Side-chain replacements in a minibinder against an Hcp1 family protein

The target is an Hcp1 family type VI secretion system effector from unclassified Gammaproteobacteria.

Target sequence: MALQIYMKMDGVLGDSKSYQHKGWADVLSWNWGMTSNRRMANDIDGDKTSLNELSIIKSIGVDSASIRLLYAQGKTIPSVELSITPSVGKREVQTKYVYIKMEDVLIKSIVTGGGVDDSFFKEHITLLYNRIRFEYSLDAVSSDDSPDGTVKDLNFGWNIPGNAVWKK

Starting binder sequence: DDWAKRSYPRNLIVQFRNARRAARRARRGGRDALAEFLENAVKYLKAILVLPRDDPEVRRFLERLARE

Modelled complex:
């Protein structure tokens, strides 16, 4: 079983071939709480920086030009969503499994790189946001498997400017 | 690329540890709302790490975590 990651960025049309994620982008990885500049990340002051940054790695694709334009214009993107779904064979599970939503998003940086051994080029995108929400539903995976006390459902968020729980 | 997918579980383990440390710091500092959010983030990251996958690093990490 493998995990698939998809991103929907408002105003940007991706090329994912997933039936359940039309118009989304395929994402190779995401990283939250570690996306601050390493020179500035620390235990005391790093919490705030870590909370307001999320990074992804994706292949360069049809959406790359639109993303770069948003970055160059300094535009606030109303929302960016990440969906993480398990794949069973060639079929995706139909319900949302793991989800992240960010609101009032700015693209902080885009770093593109590749080498002669790469089969395709990748880009590393770091996002700033005013609000972030995490959602998880174990019921979408179908079983009562919670052997280690893993919670079955989570929905929680944070409002950075409000310094408070995101209540929307 | 396969390289990025293979490194993803290690990033989750680091994120889990960072979130746990941040939650403890927020709680000690009396920032209760922030601490609660971060404690939920710890649970969230653990739930993702427990998802079925064939990764011995994640398996070893989860075994160690269960002993704590």
């Amino acid at each position: 079983m493998a995990l698939q990651i998809y991103m929907k960025m408002d105003g940007v049309l991706g090329d994912s071939k997933s039936y359940q994620h039309k118009g989304w982008a395929d994402v190779l990885s995401w990283n939250w709480g570690m996306t601050s500049n390493r020179r500035m990340a620390n235990d005391i002051d790093g919490d705030k920086t870590s909370l307001n940054e999320l990074s992804i790695i994706k292949s360069i694709g049809v959406d790359s030009a639109s993303i770069r334009l948003l970055y160059a214009q300094g535009k606030t993107i109303p929302s960016v969503e990440l969906s993480i779904t398990p794949s069973v064979g060639k079929r995706e599970v139909q319900t949302k499994y793991v989800y992240i939503k960010m609101e009032d998003v700015l693209i902080k940086s885009i770093v593109t790189g590749g080498g002669v051994d790469d089969s395709f080029f990748k880009e590393h995108i770091t996002l700033l946001y005013n609000r972030i929400r995490f959602e998880y539903s174990l019921d979408a995976v179908s079983s009562d498997d919670s052997p280690d006390g893993t919670v079955k459902d989570l929905n929680f968020g944070w409002n950075i400017p409000g310094n408070a729980v995101w209540k929307k | 690329d396969d390289w990025a997918k293979r490194s993803y579980p290690r990033n989750l383990i680091v994120q889990f540890r960072n979130a746990r440390r941040a939650a403890r710091r927020a709680r000690r500092g009396g920032r209760d709302a922030l601490a609660e959010f971060l404690e939920n983030a710890v649970k969230y990251l653990k739930a993702i790490l427990v998802l079925p996958r064939d990764d011995p690093e994640v398996r070893r990490f989860l075994e160690r975590l269960a002993r704590e």

All structures and binding outcomes here are computed predictions, with no measurement behind them.

Variant 1. With R25W/F37S, predicted recognition of the target is far poorer. In the starting binder, Arg25 on helix 1 touches the target's Asp43, and Phe37 on helix 2 lies against the target's Trp32, Phe134, Phe156, Gly157 and Trp158. Serine probably cannot fill that aromatic pocket, but no reliable pose emerges and either replacement could contribute.

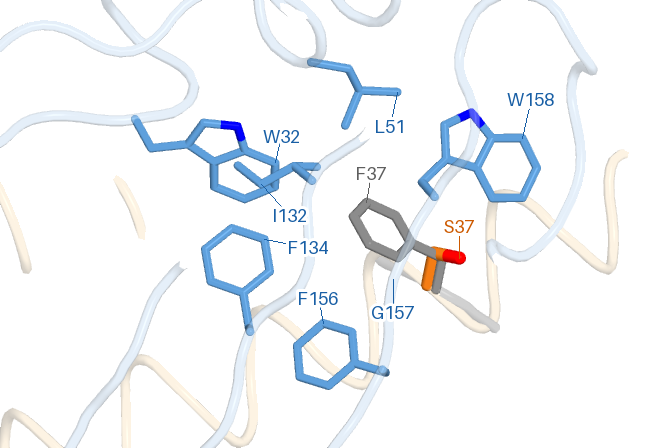
F37S laid onto the starting pose near target Trp32, Phe134, Phe156 and Trp158, with the old side chain gray, the new one orange and target residues blue. Each close-up shows one of several predicted models, with close polar atoms joined by dashes; the text counts only contacts that most of the models share.

Variant 2. A22H/F37Y appears to impair predicted binding severely. Binder Ala22 only grazes the target's Asp47, so the hydroxyl added at position 37, poorly suited to nonpolar surroundings, is the likelier cause. The complex is too uncertain to confirm this.

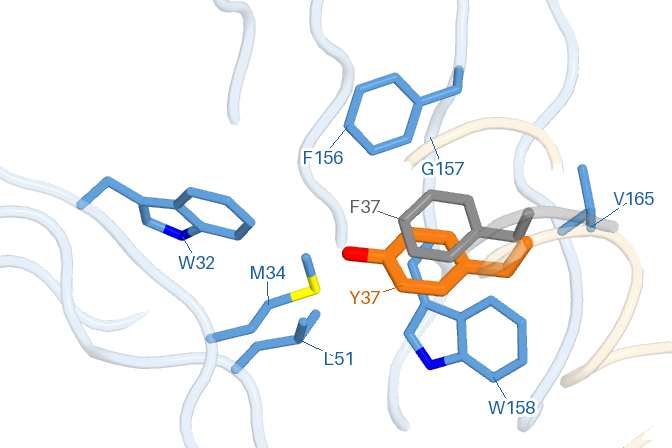
F37Y near target Trp32, Phe156, Gly157 and Trp158.

Variant 3. Our model suggests that A47L/E57L enhances recognition of the target. On helix 2, Leu47 keeps alanine's contact with the target's Tyr136 and also reaches its Val151, while binder Tyr44 gains a hydrogen bond to the backbone of target Glu135. Position 57, on helix 3, makes no lasting contact before or after. Extra nonpolar packing is a plausible explanation, though neither replacement is tested alone. Both carry forward into the current lead.

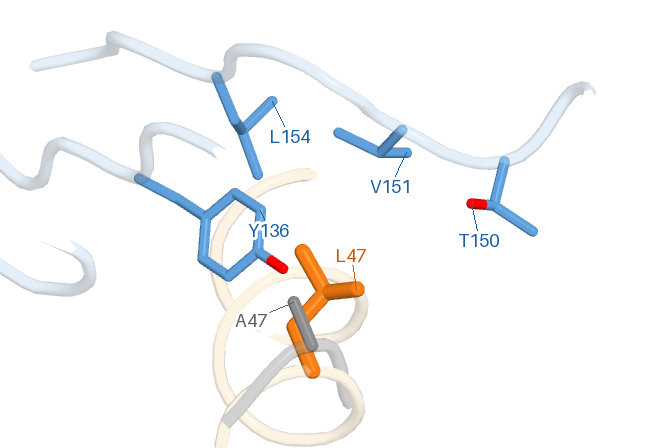
A47L near target Tyr136, Val151 and Leu154.

Variant 4. Once Y44F is introduced, the modelled interaction weakens. Binder Tyr44, on helix 2, hydrogen-bonds to the backbone of target Tyr99 and Glu135. Phenylalanine retains packing against the target's Val98, Phe134, Tyr136 and Phe156 but cannot supply a hydroxyl, and both bonds vanish. The binder shifts and its Tyr8 loses hold of target Trp30, suggesting that those bonds help position this design.

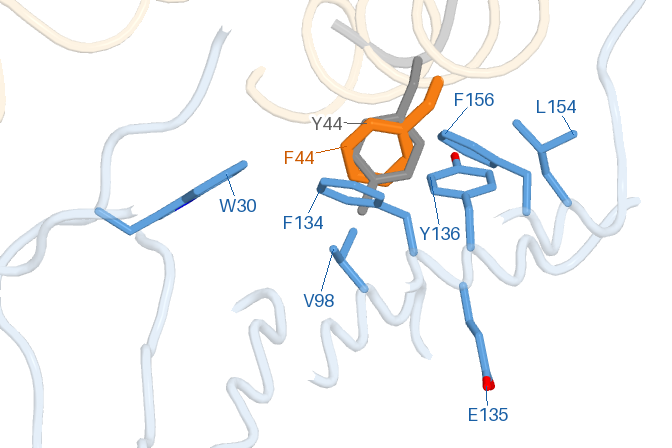
Y44F near target Val98, Phe134, Glu135, Tyr136 and Phe156.

Variant 5. In the R31E/A33D variant, predicted recognition is poorer. Binder loop position 31 has no steady contact with either side chain. On helix 2, Asp33 touches the target's Trp158, as alanine does, and adds its Val165. A carboxylate beside these nonpolar groups may be costly, as may the pair's added negative charge.

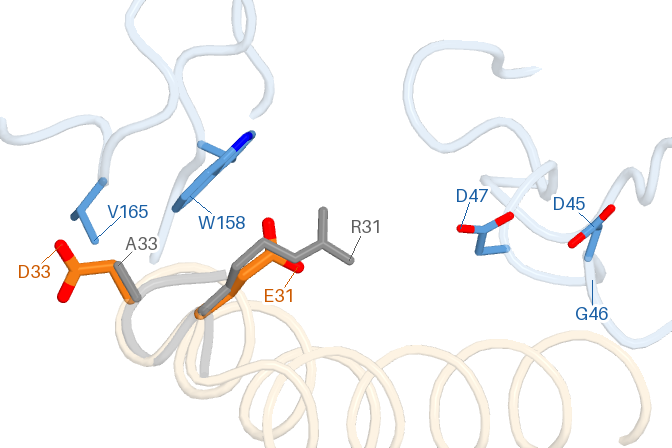
R31E/A33D near target Asp45, Asp47, Trp158 and Val165.

Variant 6. W3N/A41F appears to impair binding in the model. In the current lead, Trp3 on helix 1 covers a broad target patch including Ser29, Trp30, Ile57 and His124, all of which asparagine gives up. On helix 2, Phe41 adds the target's Trp30 and Phe134 to alanine's partners, Trp32 and Phe156. The lost tryptophan may outweigh that gain, or the new ring may crowd the interface.

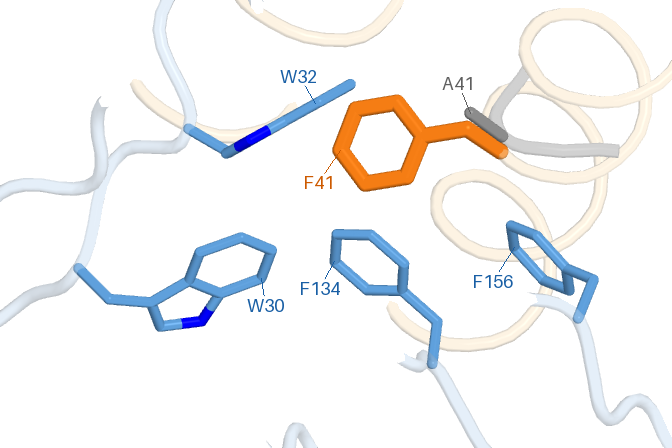
A41F near target Trp30, Trp32, Phe134 and Phe156.

Variant 7. Our model suggests that G29A does not appreciably affect recognition. Neither glycine nor alanine at this helix 1 position has a steady target partner, so the added methyl group has little to offer the interface. The current lead stays.

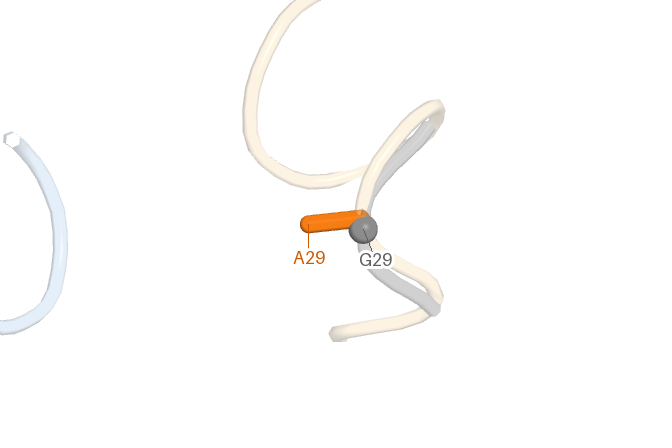
G29A, with no target residue close enough to be drawn.

Variant 8. Once A19Y/F37H is introduced, the predicted interaction weakens sharply. Binder Ala19, on helix 1, has no stable contact to lose, whereas histidine puts a smaller, polar ring into Phe37's aromatic pocket. That mismatch is a reasonable suspect, but without a dependable pose the bulky Tyr19 cannot be excluded.

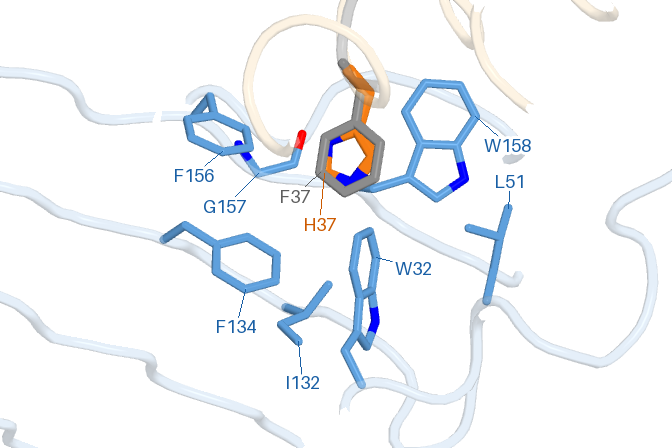
F37H laid onto the current lead's pose near target Trp32, Phe134, Phe156 and Trp158.

Variant 9. In the P52M variant, predicted recognition is better. Both proline and methionine at this end of helix 2 touch the target's Leu3, and binder Tyr44 loses its bond to target Glu135, so the contacts do not explain the gain. A flexible nonpolar side chain may fit better, or removing proline may relax the backbone. Met52 joins the current lead.

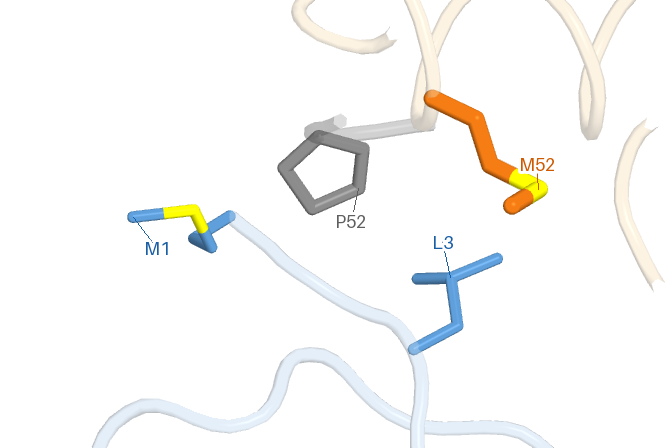
P52M near target Met1 and Leu3.

Variant 10. N40E/Y44F appears to impair modelled binding greatly. On helix 2, Glu40 rests on the target's Phe156 as asparagine does, now placing a charge against the ring. Binder Phe44 picks up target Ile100 but forfeits the backbone bond to target Tyr99, and helix 1 loses contacts with target Leu28. The charge may compound the loss of the hydroxyl.

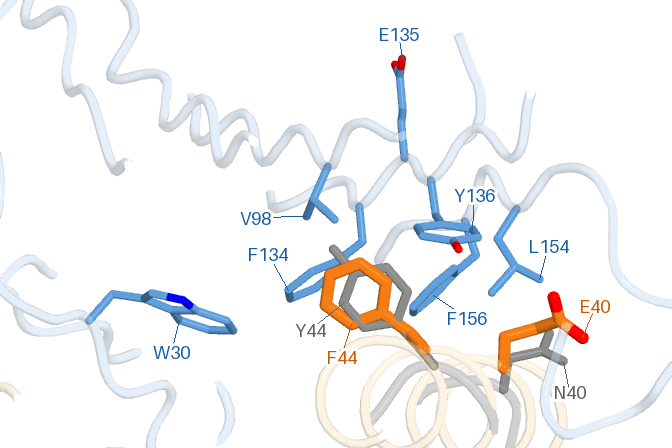
N40E/Y44F near target Val98, Phe134, Tyr136 and Phe156.

Variant 11. Our model suggests that L12M/A33L hinders recognition. Met12, on helix 1, keeps leucine's contact with the target's Trp30, and binder Leu33 adds target Val165 to Trp158. The contacts give no clear reason for the decline. Since both aspartate and leucine at position 33 accompany poorer predictions, room there may be limited, though neither is tested alone.

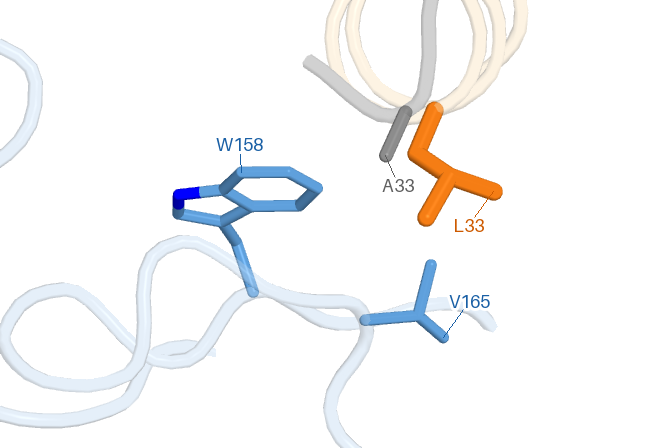
A33L near target Trp158 and Val165.

Variant 12. Once F37L is introduced, the computed interaction weakens drastically. Leucine still touches the target's Trp32, Phe156 and Trp158 but misses Phe134 and Gly157. The pose moves, and binder Ala41 loses target Trp32. This lone replacement suggests that hydrophobicity is not enough: the pocket seems to need phenylalanine's flat, nonpolar ring, consistent with the serine, tyrosine and histidine variants.

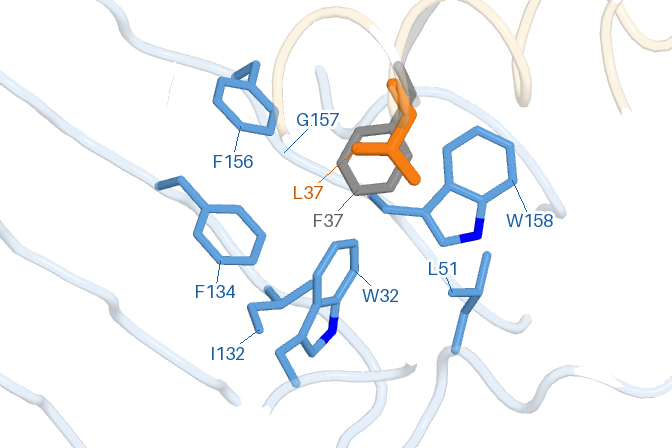
F37L near target Trp32, Phe134, Phe156 and Trp158.

Variant 13. In the Y8V/Y44F variant, predicted recognition is better. On helix 1, Val8 keeps only the target's Ser29, giving up tyrosine's packing on Ile5 and Trp30 and its hydrogen bond to Trp30. Binder Phe44 loses the bond to target Tyr99 but reaches Ile100, while binder Leu47 and Leu51 gain target Leu154 and Pro86, respectively. Given the earlier Y44F results, a smaller residue at position 8 may let the binder settle around Phe44, although Y8V is never tested alone. Both replacements enter the current lead.

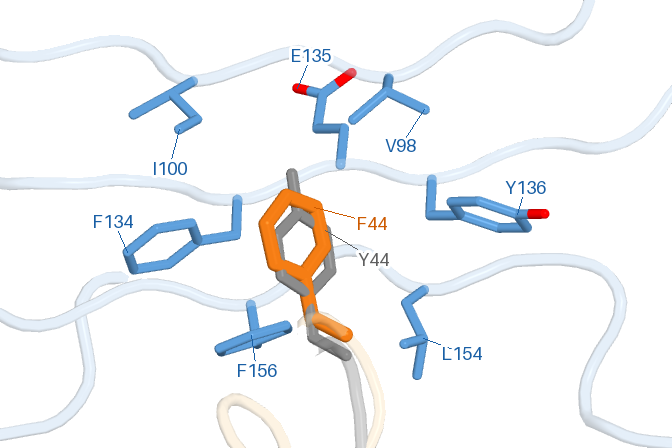
Y44F near target Val98, Ile100, Phe134, Tyr136 and Phe156.

Variant 14. L38V appears to have little effect on predicted binding. On helix 2, leucine only brushes the target's Leu51, whereas valine contacts its Met34. Helix 1 gains hydrogen bonds to target Ser29 but loses packing elsewhere, including on target Leu28, so the changes may cancel. The current lead stays.

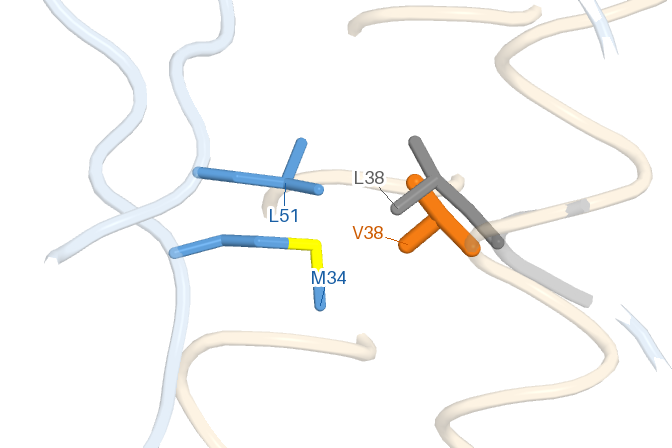
L38V near target Met34 and Leu51.

Variant 15. Our model suggests that L12M/L47N leaves recognition essentially unaffected. Binder Met12 again preserves the contact with target Trp30. Binder Asn47 keeps the target's Tyr136, trades Leu154 for Thr150 and hydrogen-bonds to the backbone of Val151. Polar bonding may substitute for nonpolar packing at this site. Neither replacement is kept.

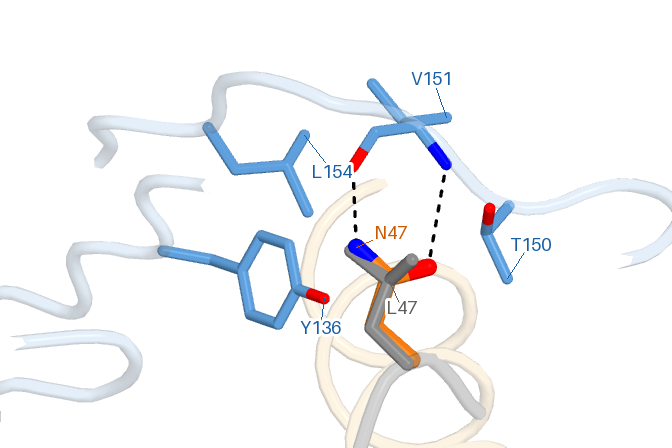
L47N near target Tyr136, Thr150, Val151 and Leu154.

Variant 16. Once K43R is introduced, the modelled interaction persists almost unaltered. Lysine and arginine at this helix 2 position both merely skim the target's Leu154, so exchanging one long, positive side chain for another probably matters little. The current lead stays.

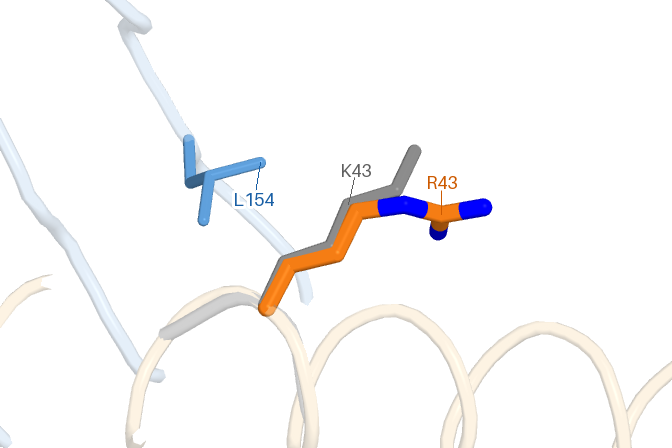
K43R near target Leu154.

The best design overall is variant 13, carrying Y8V/Y44F/A47L/P52M/E57L, and it is predicted to bind far better than the starting design.

Final binder sequence: DDWAKRSVPRNLIVQFRNARRAARRARRGGRDALAEFLENAVKFLKLILVLMRDDPLVRRFLERLARE

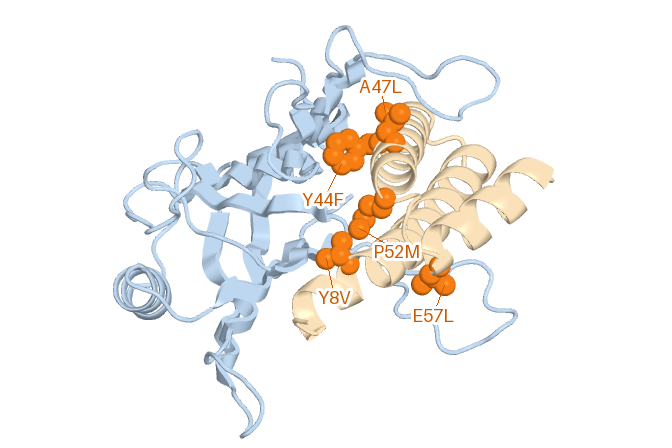
The final complex, with the target pale blue, the binder pale orange and the side chains that differ from the start as orange spheres.

The predictions favor a binder whose helix 2 lays nonpolar side chains across the target's aromatic-rich strands. The clearest requirement is phenylalanine at binder position 37, against target Trp32, Phe134, Phe156 and Trp158. Position 44 carries a second ring near target Val98, Ile100 and Tyr136, with tyrosine favored alongside binder Tyr8 and phenylalanine successful only alongside Val8. Methionine is preferred to proline at position 52, beside target Leu3. Position 47, against target Tyr136, accommodates leucine or a hydrogen-bonding asparagine.

On helix 1, the predictions support keeping Trp3 near target Ile57 and Lys122, and a nonpolar residue at position 12 against target Trp30. Around this core, the final model places salt bridges from binder Asp2 to target Lys122, from binder Arg21 and Arg25 to target Asp47, and from binder Arg53 to target Asp145, none tested individually.

The main things to avoid are replacing binder Phe37 and removing the Tyr44 hydroxyl on its own. On weaker evidence from paired replacements, the predictions also favor keeping binder Ala33 and Ala41 small and position 40 free of negative charge.